# Designing a minibinder around a loop methionine of an EVE domain

A methionine sits on a loop of the target, an EVE domain-containing protein from Micrococcales, in a site made mostly of loops and bearing several arginines.

Target sequence: MPARLGGTPLRRGKLTSMDSVATPSRSDAHWLLPINPAAHAEHQPDDWRTRSDATAVWAAIGRSQPLERWCLRSGYRTMRAGDVIWAYLAVRQEVCAFGRVRAVVEADGAWFVDVTWDEHATRALNRSPVARGRFGQVPMSTCRARATAVEVLCCAMEDLL

The starting design is a helical minibinder of 65 residues: GFLEVLARLGVDPDDDDNRDFVRRLFDIHIAAHGDTAASRDRFVEYSQQFARGEISEEELLRKLR

The predicted pose of the binder on its target:
Amino acid sequence: MPARLGGTPLRRGKLTSMDSVATPSRSDAHWLLPINPAAHAEHQPDDWRTRSDATAVWAAIGRSQPLERWCLRSGYRTMRAGDVIWAYLAVRQEVCAFGRVRAVVEADGAWFVDVTWDEHATRALNRSPVARGRFGQVPMSTCRARATAVEVLCCAMEDLL
Amino acid sequence: GFLEVLARLGVDPDDDDNRDFVRRLFDIHIAAHGDTAASRDRFVEYSQQFARGEISEEELLRKLR
């Protein structure tokens, strides 16, 4: 009766408990958050538009402003805490970060999203961003990711982690 | 018209958030310049510059007005 001879299941990758969010599922509501890195141009490396990875680009944005709060021009009526949110870099036309909505807040006549970014997953996405051409959606403003985009992004996360 | 520029931008008309965003911008532009072939061409050009991150939203609004 060899109940345990196969050993302990292998864990694929390891998320730190301090900066981890729940792994995205296809049943979550998913959002694309377009971010324009050119608004942070003074912090960007010289070749930020064409680099193969987004690590320095994402870091430069974070030096320019807090990464945890973003103005919403759309989506705030239906976006909810716990929803999946993906940072889309407009110039590079690629998704580079994964997080979850912590809160949707109205302040001073404007709407904002507070986001908890998954640090480990975001570092992996920075090194291997998901190009818009793979998921086929054009995020002009914050928008629900369509089913095709959700599938591509979830698969990419599974492969990276 | 609006459906034309939406298609030229590659925005699915069933993508409510993106469609409504483009609608708001288009309404600003045609209020200033009318809905002509030339104004639609400029709207698409400026909107594509914005979508590619070449100009900010503030600069886009200045160009549309």

All structures and binding outcomes here come from computation, and none has been measured. Each trial makes one or more replacements in the best design so far and is compared with it. Replaced residues always belong to the binder.

## Helix 3 and the loop that follows it

Q: In trial 1, loop residue Gly53, which grazes target Asn36, Ala38, Ala90 and Val91, changes to Met. What happens?

A: The variant is inferior by the score, so Gly53 stays. No reliable pose emerges; the loop may need glycine's small size or flexibility.

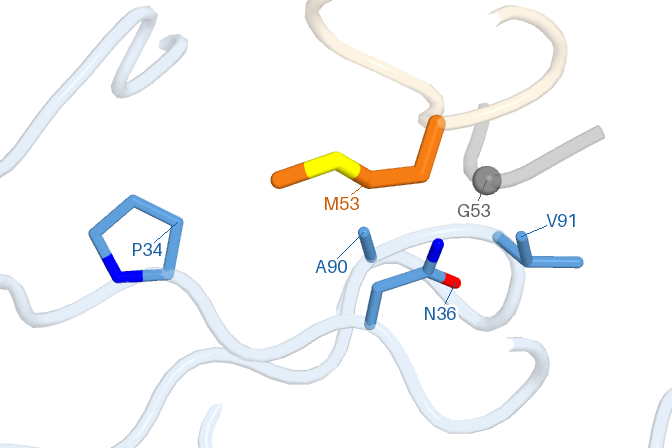
Gly53 to Met near target Asn36, Ala90 and Val91, with the old side chain gray, the new one orange and target residues blue. Only one of the repeated predictions is pictured each time, with dashes for its possible hydrogen bonds; a bond that most other predictions lack is treated as absent in the text.

Q: Trial 2 makes Asp41 to Ser and Phe50 to Tyr in helix 3. Asp41 has no lasting target contact, and Phe50 brushes target Met140. How does the pair fare?

A: It is far superior by the score, and both replacements are kept. Tyr50 packs against Met140, while Ser41 remains off the interface. Binder Asp15 gains contact with target Arg146, though hydrogen bonds to target Gly75 and Val91 disappear. Closer packing may help, but neither replacement can be credited alone.

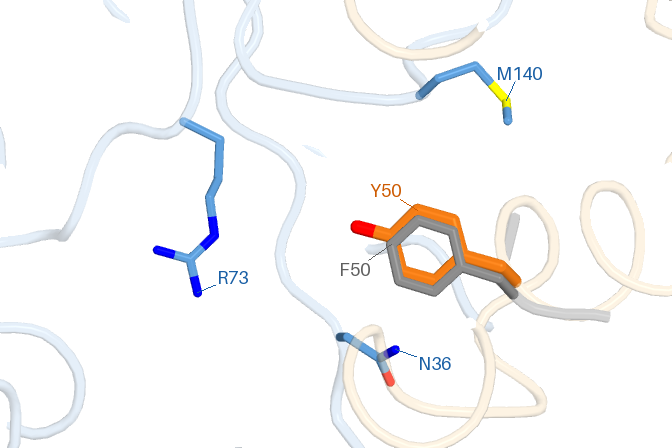
Phe50 to Tyr beside target Asn36, Arg73 and Met140.

## The acidic loop and the start of helix 2

Q: Loop residue Val11 lightly touches target Met140. What does Val11 to Ile do in trial 3?

A: The result is superior by the score, and Ile11 is carried forward. It skims both target Val138 and Met140, so its extra carbon may extend a nonpolar patch.

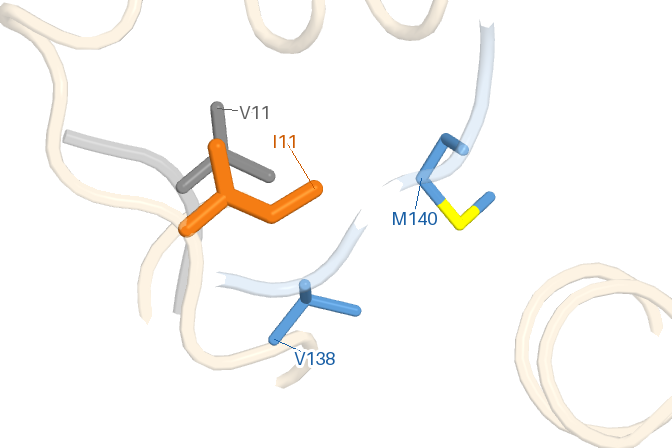
Val11 to Ile near target Val138 and Met140.

Q: Trial 4 makes Asp15 to Gln and Asp17 to Glu. Asp15 hydrogen-bonds to target Gln137 and rests against Arg146; Asp17 meets target Cys143 and bonds to the Arg144 backbone. What follows?

A: The design is far inferior by the score and is dropped. It cannot be placed with confidence. Both side chains grow longer, and either might overshoot its partners.

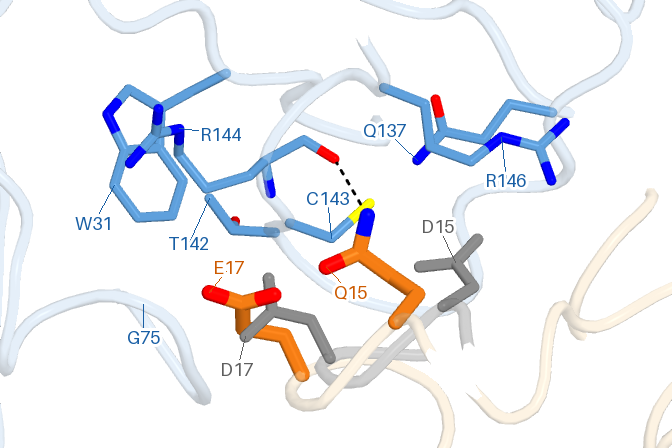
Asp15 to Gln and Asp17 to Glu near target Gln137, Cys143, Arg144 and Arg146.

Q: Trial 5 combines Asn18 to Leu with Ala51 to Tyr. Asn18 hydrogen-bonds to the target backbone at Val138, Met140 and Ser141 and touches Pro139 and Cys143; Ala51, in helix 3, lies against Met140. What is the outcome?

A: Far inferior by the score, the pair is discarded. The pose is uncertain. Leucine cannot supply the amide's hydrogen bonds, and tyrosine may crowd Met140; either could be responsible.

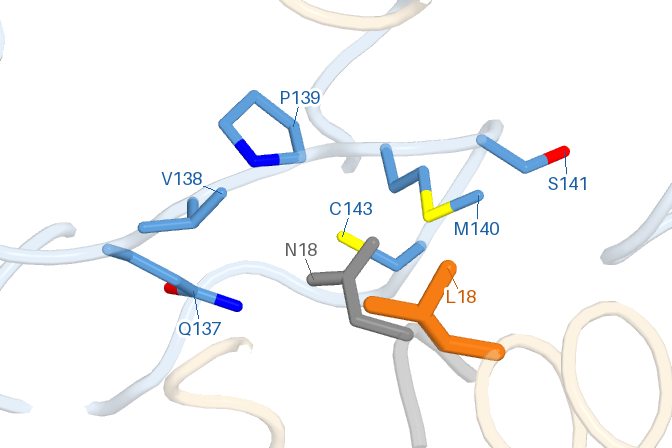
Asn18 to Leu beside target Val138, Pro139, Met140 and Ser141.

Q: Trial 6 makes Asp12 to Glu, Asp17 to Asn and, in helix 4, Glu57 to Tyr. Asp12 and Glu57 form salt bridges with target Arg146 and Arg73 respectively, and Asp17 contacts target Cys143 and the Arg144 backbone. How does this compare?

A: It is superior by the score, and all three are retained. Glu12 and Tyr57 lie against their arginines without salt bridges, and Asn17 preserves the aspartate's contacts. Binder Asp14 now pairs with Arg146, while binder Phe21 and Arg24 engage Arg73. An aromatic ring can suit arginine's flat charged group, but the individual contributions are unresolved.

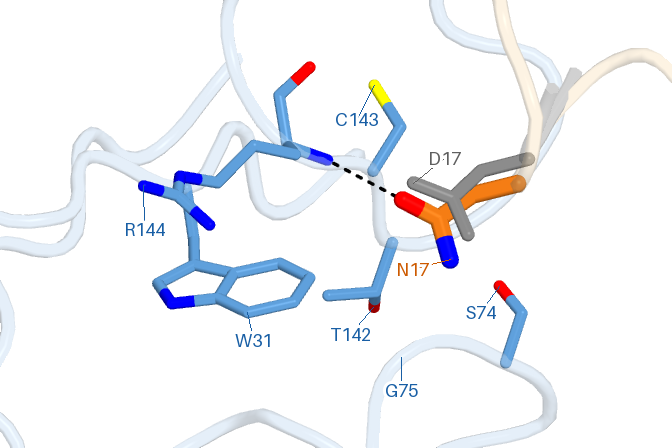
Asp17 to Asn near target Gly75, Cys143 and Arg144.

Q: Trial 7 changes only Asn18 to Met. The asparagine bonds to the backbone of target Val138, Met140 and Ser141 and touches Cys143. What results?

A: The variant is far inferior by the score, so Asn18 remains. Met18 packs along target Pro139, Met140, Ser141 and Cys143 without those bonds. Binder Ile11 and Val22 lose Met140, and binder Asp15 loses target Gln137. Nonpolar contact apparently cannot substitute for an amide matched to exposed backbone.

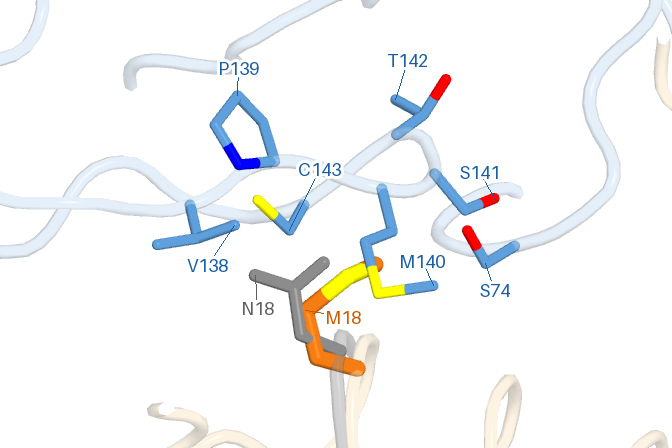
Asn18 to Met among target Val138, Pro139, Met140, Ser141 and Cys143.

## The surfaces around target Met140 and Cys143

Q: Trial 8 makes Arg42 to Gln and Tyr50 to Phe in helix 3. Arg42 has no persistent target partner, and Tyr50 rests on target Met140. What is the effect?

A: The two designs are about level by the score, and neither replacement is adopted. Gln42 stays off the interface and Phe50 still meets Met140, though binder Ala51 loses that contact. The ring probably matters more than its hydroxyl, which leaves the gain in trial 2 unexplained.

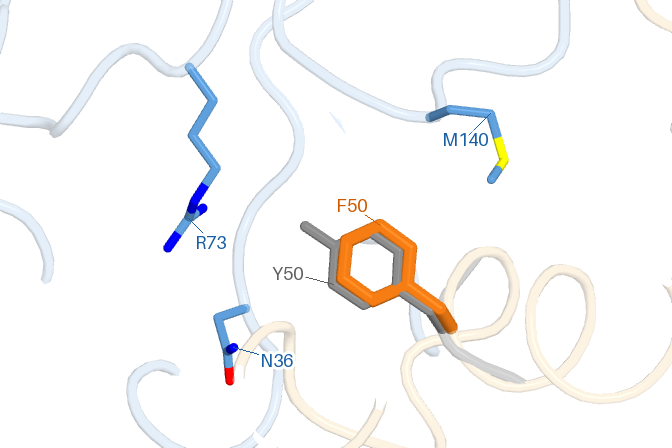
Tyr50 to Phe beside target Asn36, Arg73 and Met140.

Q: Trial 9 makes Asp14 to Tyr, Phe21 to Ser and Arg52 to Ala. Asp14 pairs with target Arg146; Phe21, in helix 2, contacts target Arg73, Met140 and Ser141; Arg52 again bonds backbone to backbone with target Val91. How do they fare?

A: They are far inferior by the score and are rejected. No dependable pose is found. Losing the ring or the salt bridge is a plausible cause, whereas alanine could in principle keep the backbone bond.

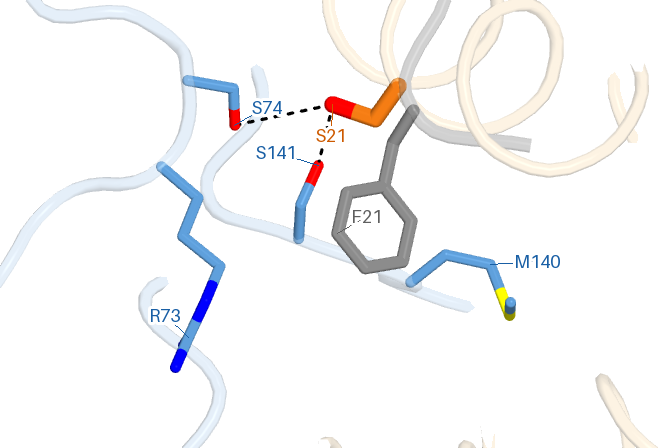
Phe21 to Ser near target Arg73, Met140 and Ser141.

Q: Trial 10 pairs Asn17 to Met with Ser47 to Leu. Asn17 touches target Cys143 and bonds to the Arg144 backbone; Ser47, in helix 3, grazes target Met140. What happens?

A: This design is far inferior by the score and is set aside. Met17 contacts target Trp31, Gly75, Cys143 and Arg144, and binder Leu47 and Leu9 reach Met140. However, hydrogen bonds to target Arg144, Ser141 and Arg73 vanish, as does binder Phe21's contact with Arg73. These losses may outweigh the added packing.

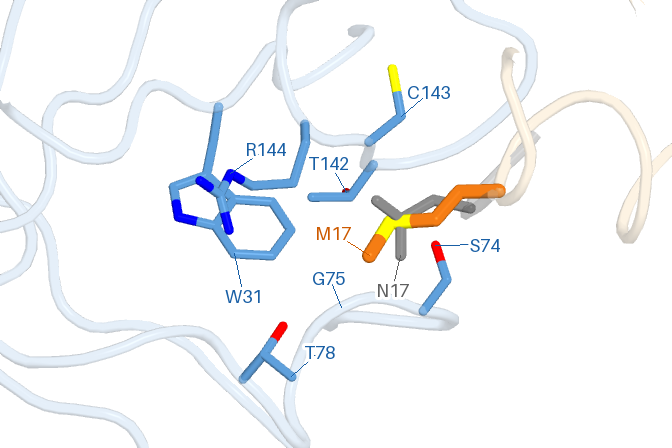
Asn17 to Met among target Trp31, Gly75, Cys143 and Arg144.

Q: Trial 11 makes Glu12 to Asp, Asp15 to Thr and Phe21 to Val. Both acids touch target Arg146, Asp15 bonds to target Gln137, and Phe21 spans target Arg73, Met140 and Ser141. What is the result?

A: By the score it is far inferior, and nothing is kept. With no trustworthy pose, the cause is uncertain, though valine's short reach or a lost Gln137 bond could contribute.

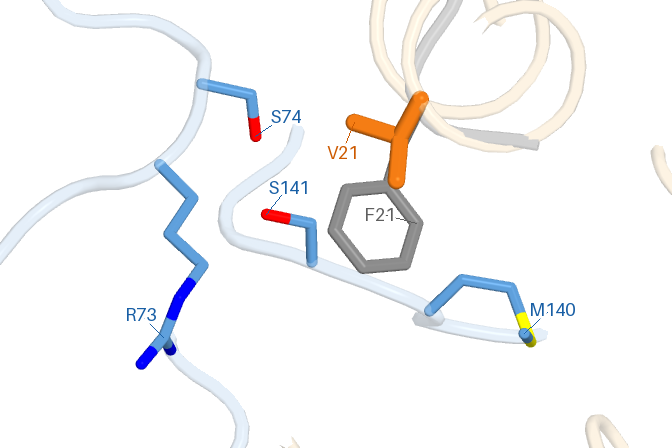
Phe21 to Val, laid onto the earlier design's pose, near target Arg73, Met140 and Ser141.

Q: Leu9, in helix 1, just reaches target Val138. What does Leu9 to Ile do in trial 12?

A: The score is essentially unchanged, and Leu9 stays. Ile9 brushes target Val138 and Met140, while binder Ala51 loses Met140. This peripheral position seems to accept either isomer.

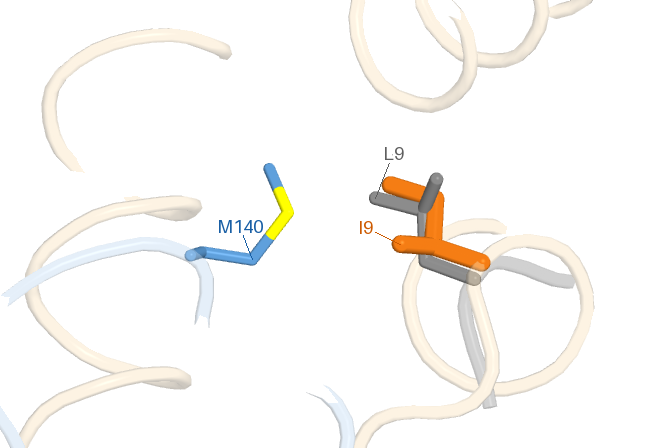
Leu9 to Ile near target Met140.

## Helix 2 and its neighbors

Q: Trial 13 makes Val22 to Tyr and Arg24 to Gln. Val22 sits against target Met140, and Arg24 bonds to the backbone of target Arg73. How does the variant compare?

A: It is far inferior by the score and is not retained. Its placement is unresolved. Tyrosine may be too bulky beside Met140, although this trial cannot separate the replacements.

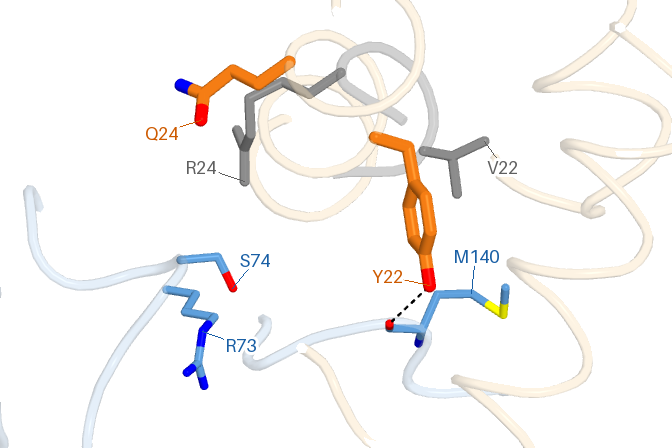
Val22 to Tyr and Arg24 to Gln near target Arg73, Ser74 and Met140.

Q: Trial 14 makes Glu12 to Asp, Phe21 to Val and Val44 to Ile. Glu12 touches target Arg146, Phe21 meets target Arg73, Met140 and Ser141, and Val44, in helix 3, has no stable target contact. What follows?

A: The combination is far inferior by the score and is dropped. Asp12 takes over the Arg146 salt bridge from binder Asp14, Ile44 stays off the interface, and binder Ala51 loses Met140. Val21 reaches only Ser141, making the missing ring the likeliest cause.

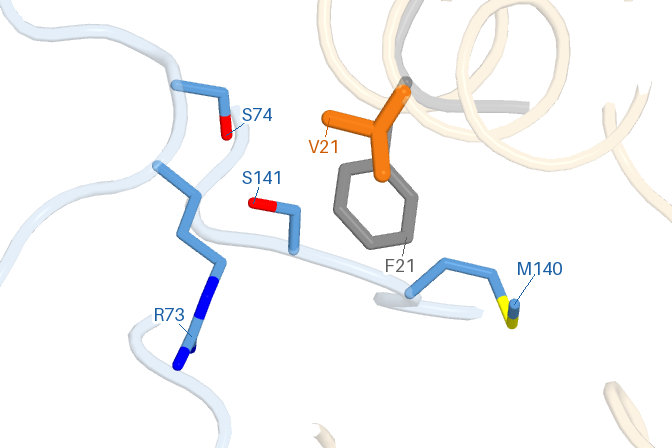
Phe21 to Val beside target Arg73, Met140 and Ser141.

Q: Trial 15 changes only Phe21 to Tyr, adding a hydroxyl to the ring that contacts target Arg73, Met140 and Ser141. What is the effect?

A: Tyrosine is far inferior by the score, so Phe21 stays. Tyr21 touches the same residues, and the contacts therefore do not explain the result. One possibility is that the hydroxyl is buried without a partner.

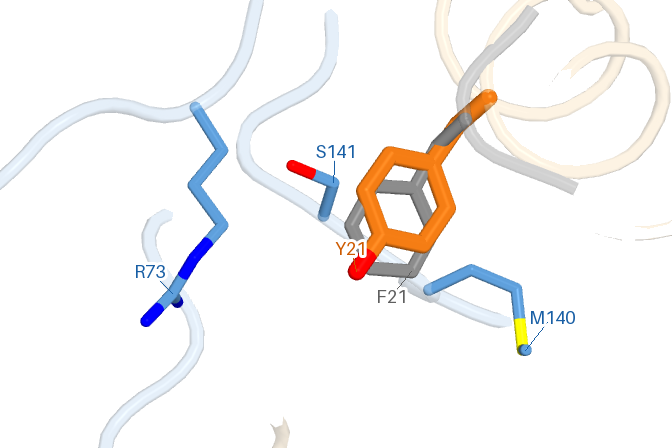
Phe21 to Tyr beside target Arg73, Met140 and Ser141.

Q: Asn17 rests on target Cys143 and bonds to the Arg144 backbone. How does Asn17 to Phe fare in trial 16?

A: It proves far inferior by the score, and Asn17 remains. The ring meets target Trp31, Gly75, Cys143 and Arg144, but the backbone bond goes, along with binder Asn18's bond to target Ser141. As with methionine, bulk here seems to disturb the neighboring asparagine.

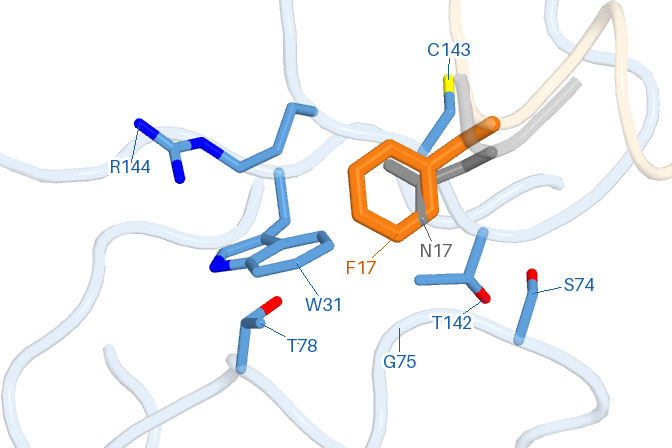
Asn17 to Phe among target Trp31, Gly75, Cys143 and Arg144.

## The binder's loops and adjoining helices

Q: Trial 17 combines Arg24 to Gln with Ser56 to Leu. Arg24 bonds to the backbone of target Arg73, and loop residue Ser56 skims target Asn36. What happens?

A: The variant roughly ties by the score and is not adopted. Leu56 packs against target Asn36 and Ala39, Gln24 has no steady partner, and binder Phe21 loses Arg73. Gains and losses may cancel, or both may be minor. This points toward Tyr22 as the difficulty in trial 13.

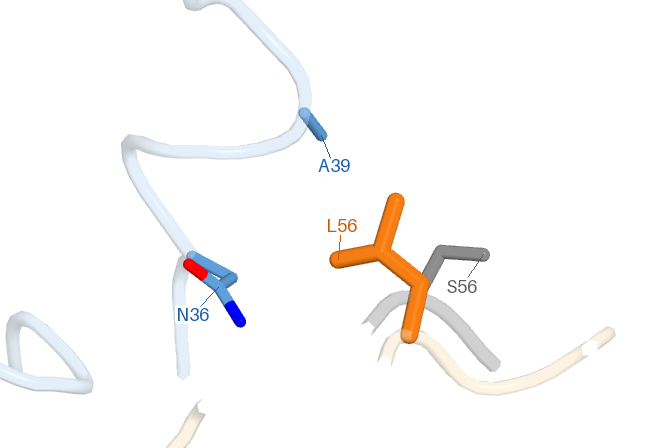
Ser56 to Leu near target Asn36 and Ala39.

Q: Loop residue Ile55 hydrogen-bonds through its backbone to target Asn36. What does Ile55 to Thr do in trial 18?

A: Little changes by the score, and Ile55 stays. Thr55 only grazes Asn36, and binder Ala51 loses target Met140, suggesting that neither contact is decisive.

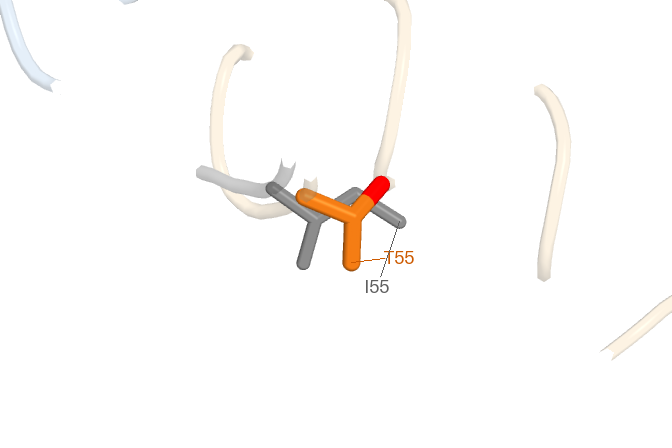
Ile55 to Thr, with no target residue near enough to be drawn.

Q: Trial 19 makes Ile11 to Val, Glu12 to Gln and Tyr50 to Glu. Ile11 and Tyr50 both lie against target Met140, and Glu12 against target Arg146. What is the outcome?

A: The design is far inferior by the score and is discarded. No convincing pose forms. A charge beside the nonpolar methionine is a likely cause, and reversing trial 3 may add to the cost.

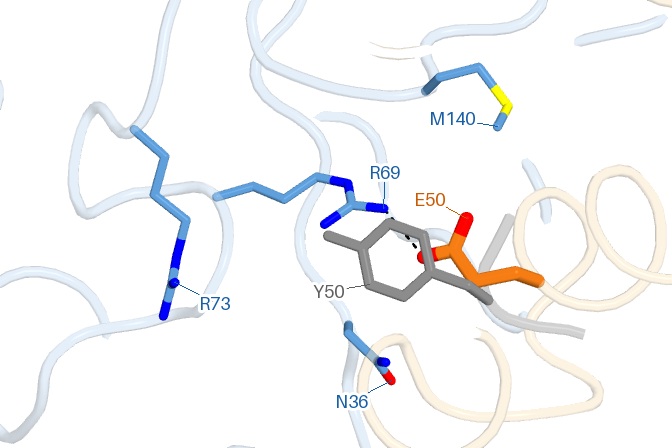
Tyr50 to Glu near target Asn36, Arg69, Arg73 and Met140.

## The whole interface

The best design overall comes from trial 6 and is far superior to the start by the score, with a confidently predicted interface. It carries Val11 to Ile, Asp12 to Glu, Asp17 to Asn, Asp41 to Ser, Phe50 to Tyr and Glu57 to Tyr.

Final sequence: GFLEVLARLGIEPDDDNNRDFVRRLFDIHIAAHGDTAASRSRFVEYSQQYARGEISYEELLRKLR

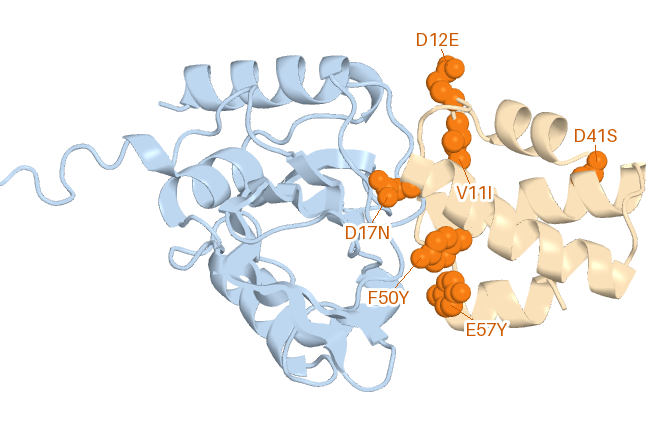
The final complex, with the target pale blue, the binder pale orange and side chains that differ from the start as orange spheres.

The predictions favor short polar side chains that bond to the target's loop backbone: binder Asn18 for Val138, Met140 and Ser141, and binder Asn17 for Arg144. Around target Met140 they favor closely fitted nonpolar groups, with phenylalanine at binder position 21, isoleucine at 11 and, less certainly, an aromatic ring at 50 and small residues at 22 and 51.

The favored design also presents Glu12, Asp14 and Asp15 to target Arg146, and Tyr57 to target Arg73, though these positions are tested only in combinations. Binder positions 9, 24, 42, 55 and 56 appear more tolerant.

The predictions argue against trading the hydrogen bonds at 17 and 18 for hydrophobic bulk, and against adding a hydroxyl to Phe21. Combined replacements also caution against shrinking that ring, lengthening the side chains at 15 and 17, and crowding target Met140 or placing an acid beside it.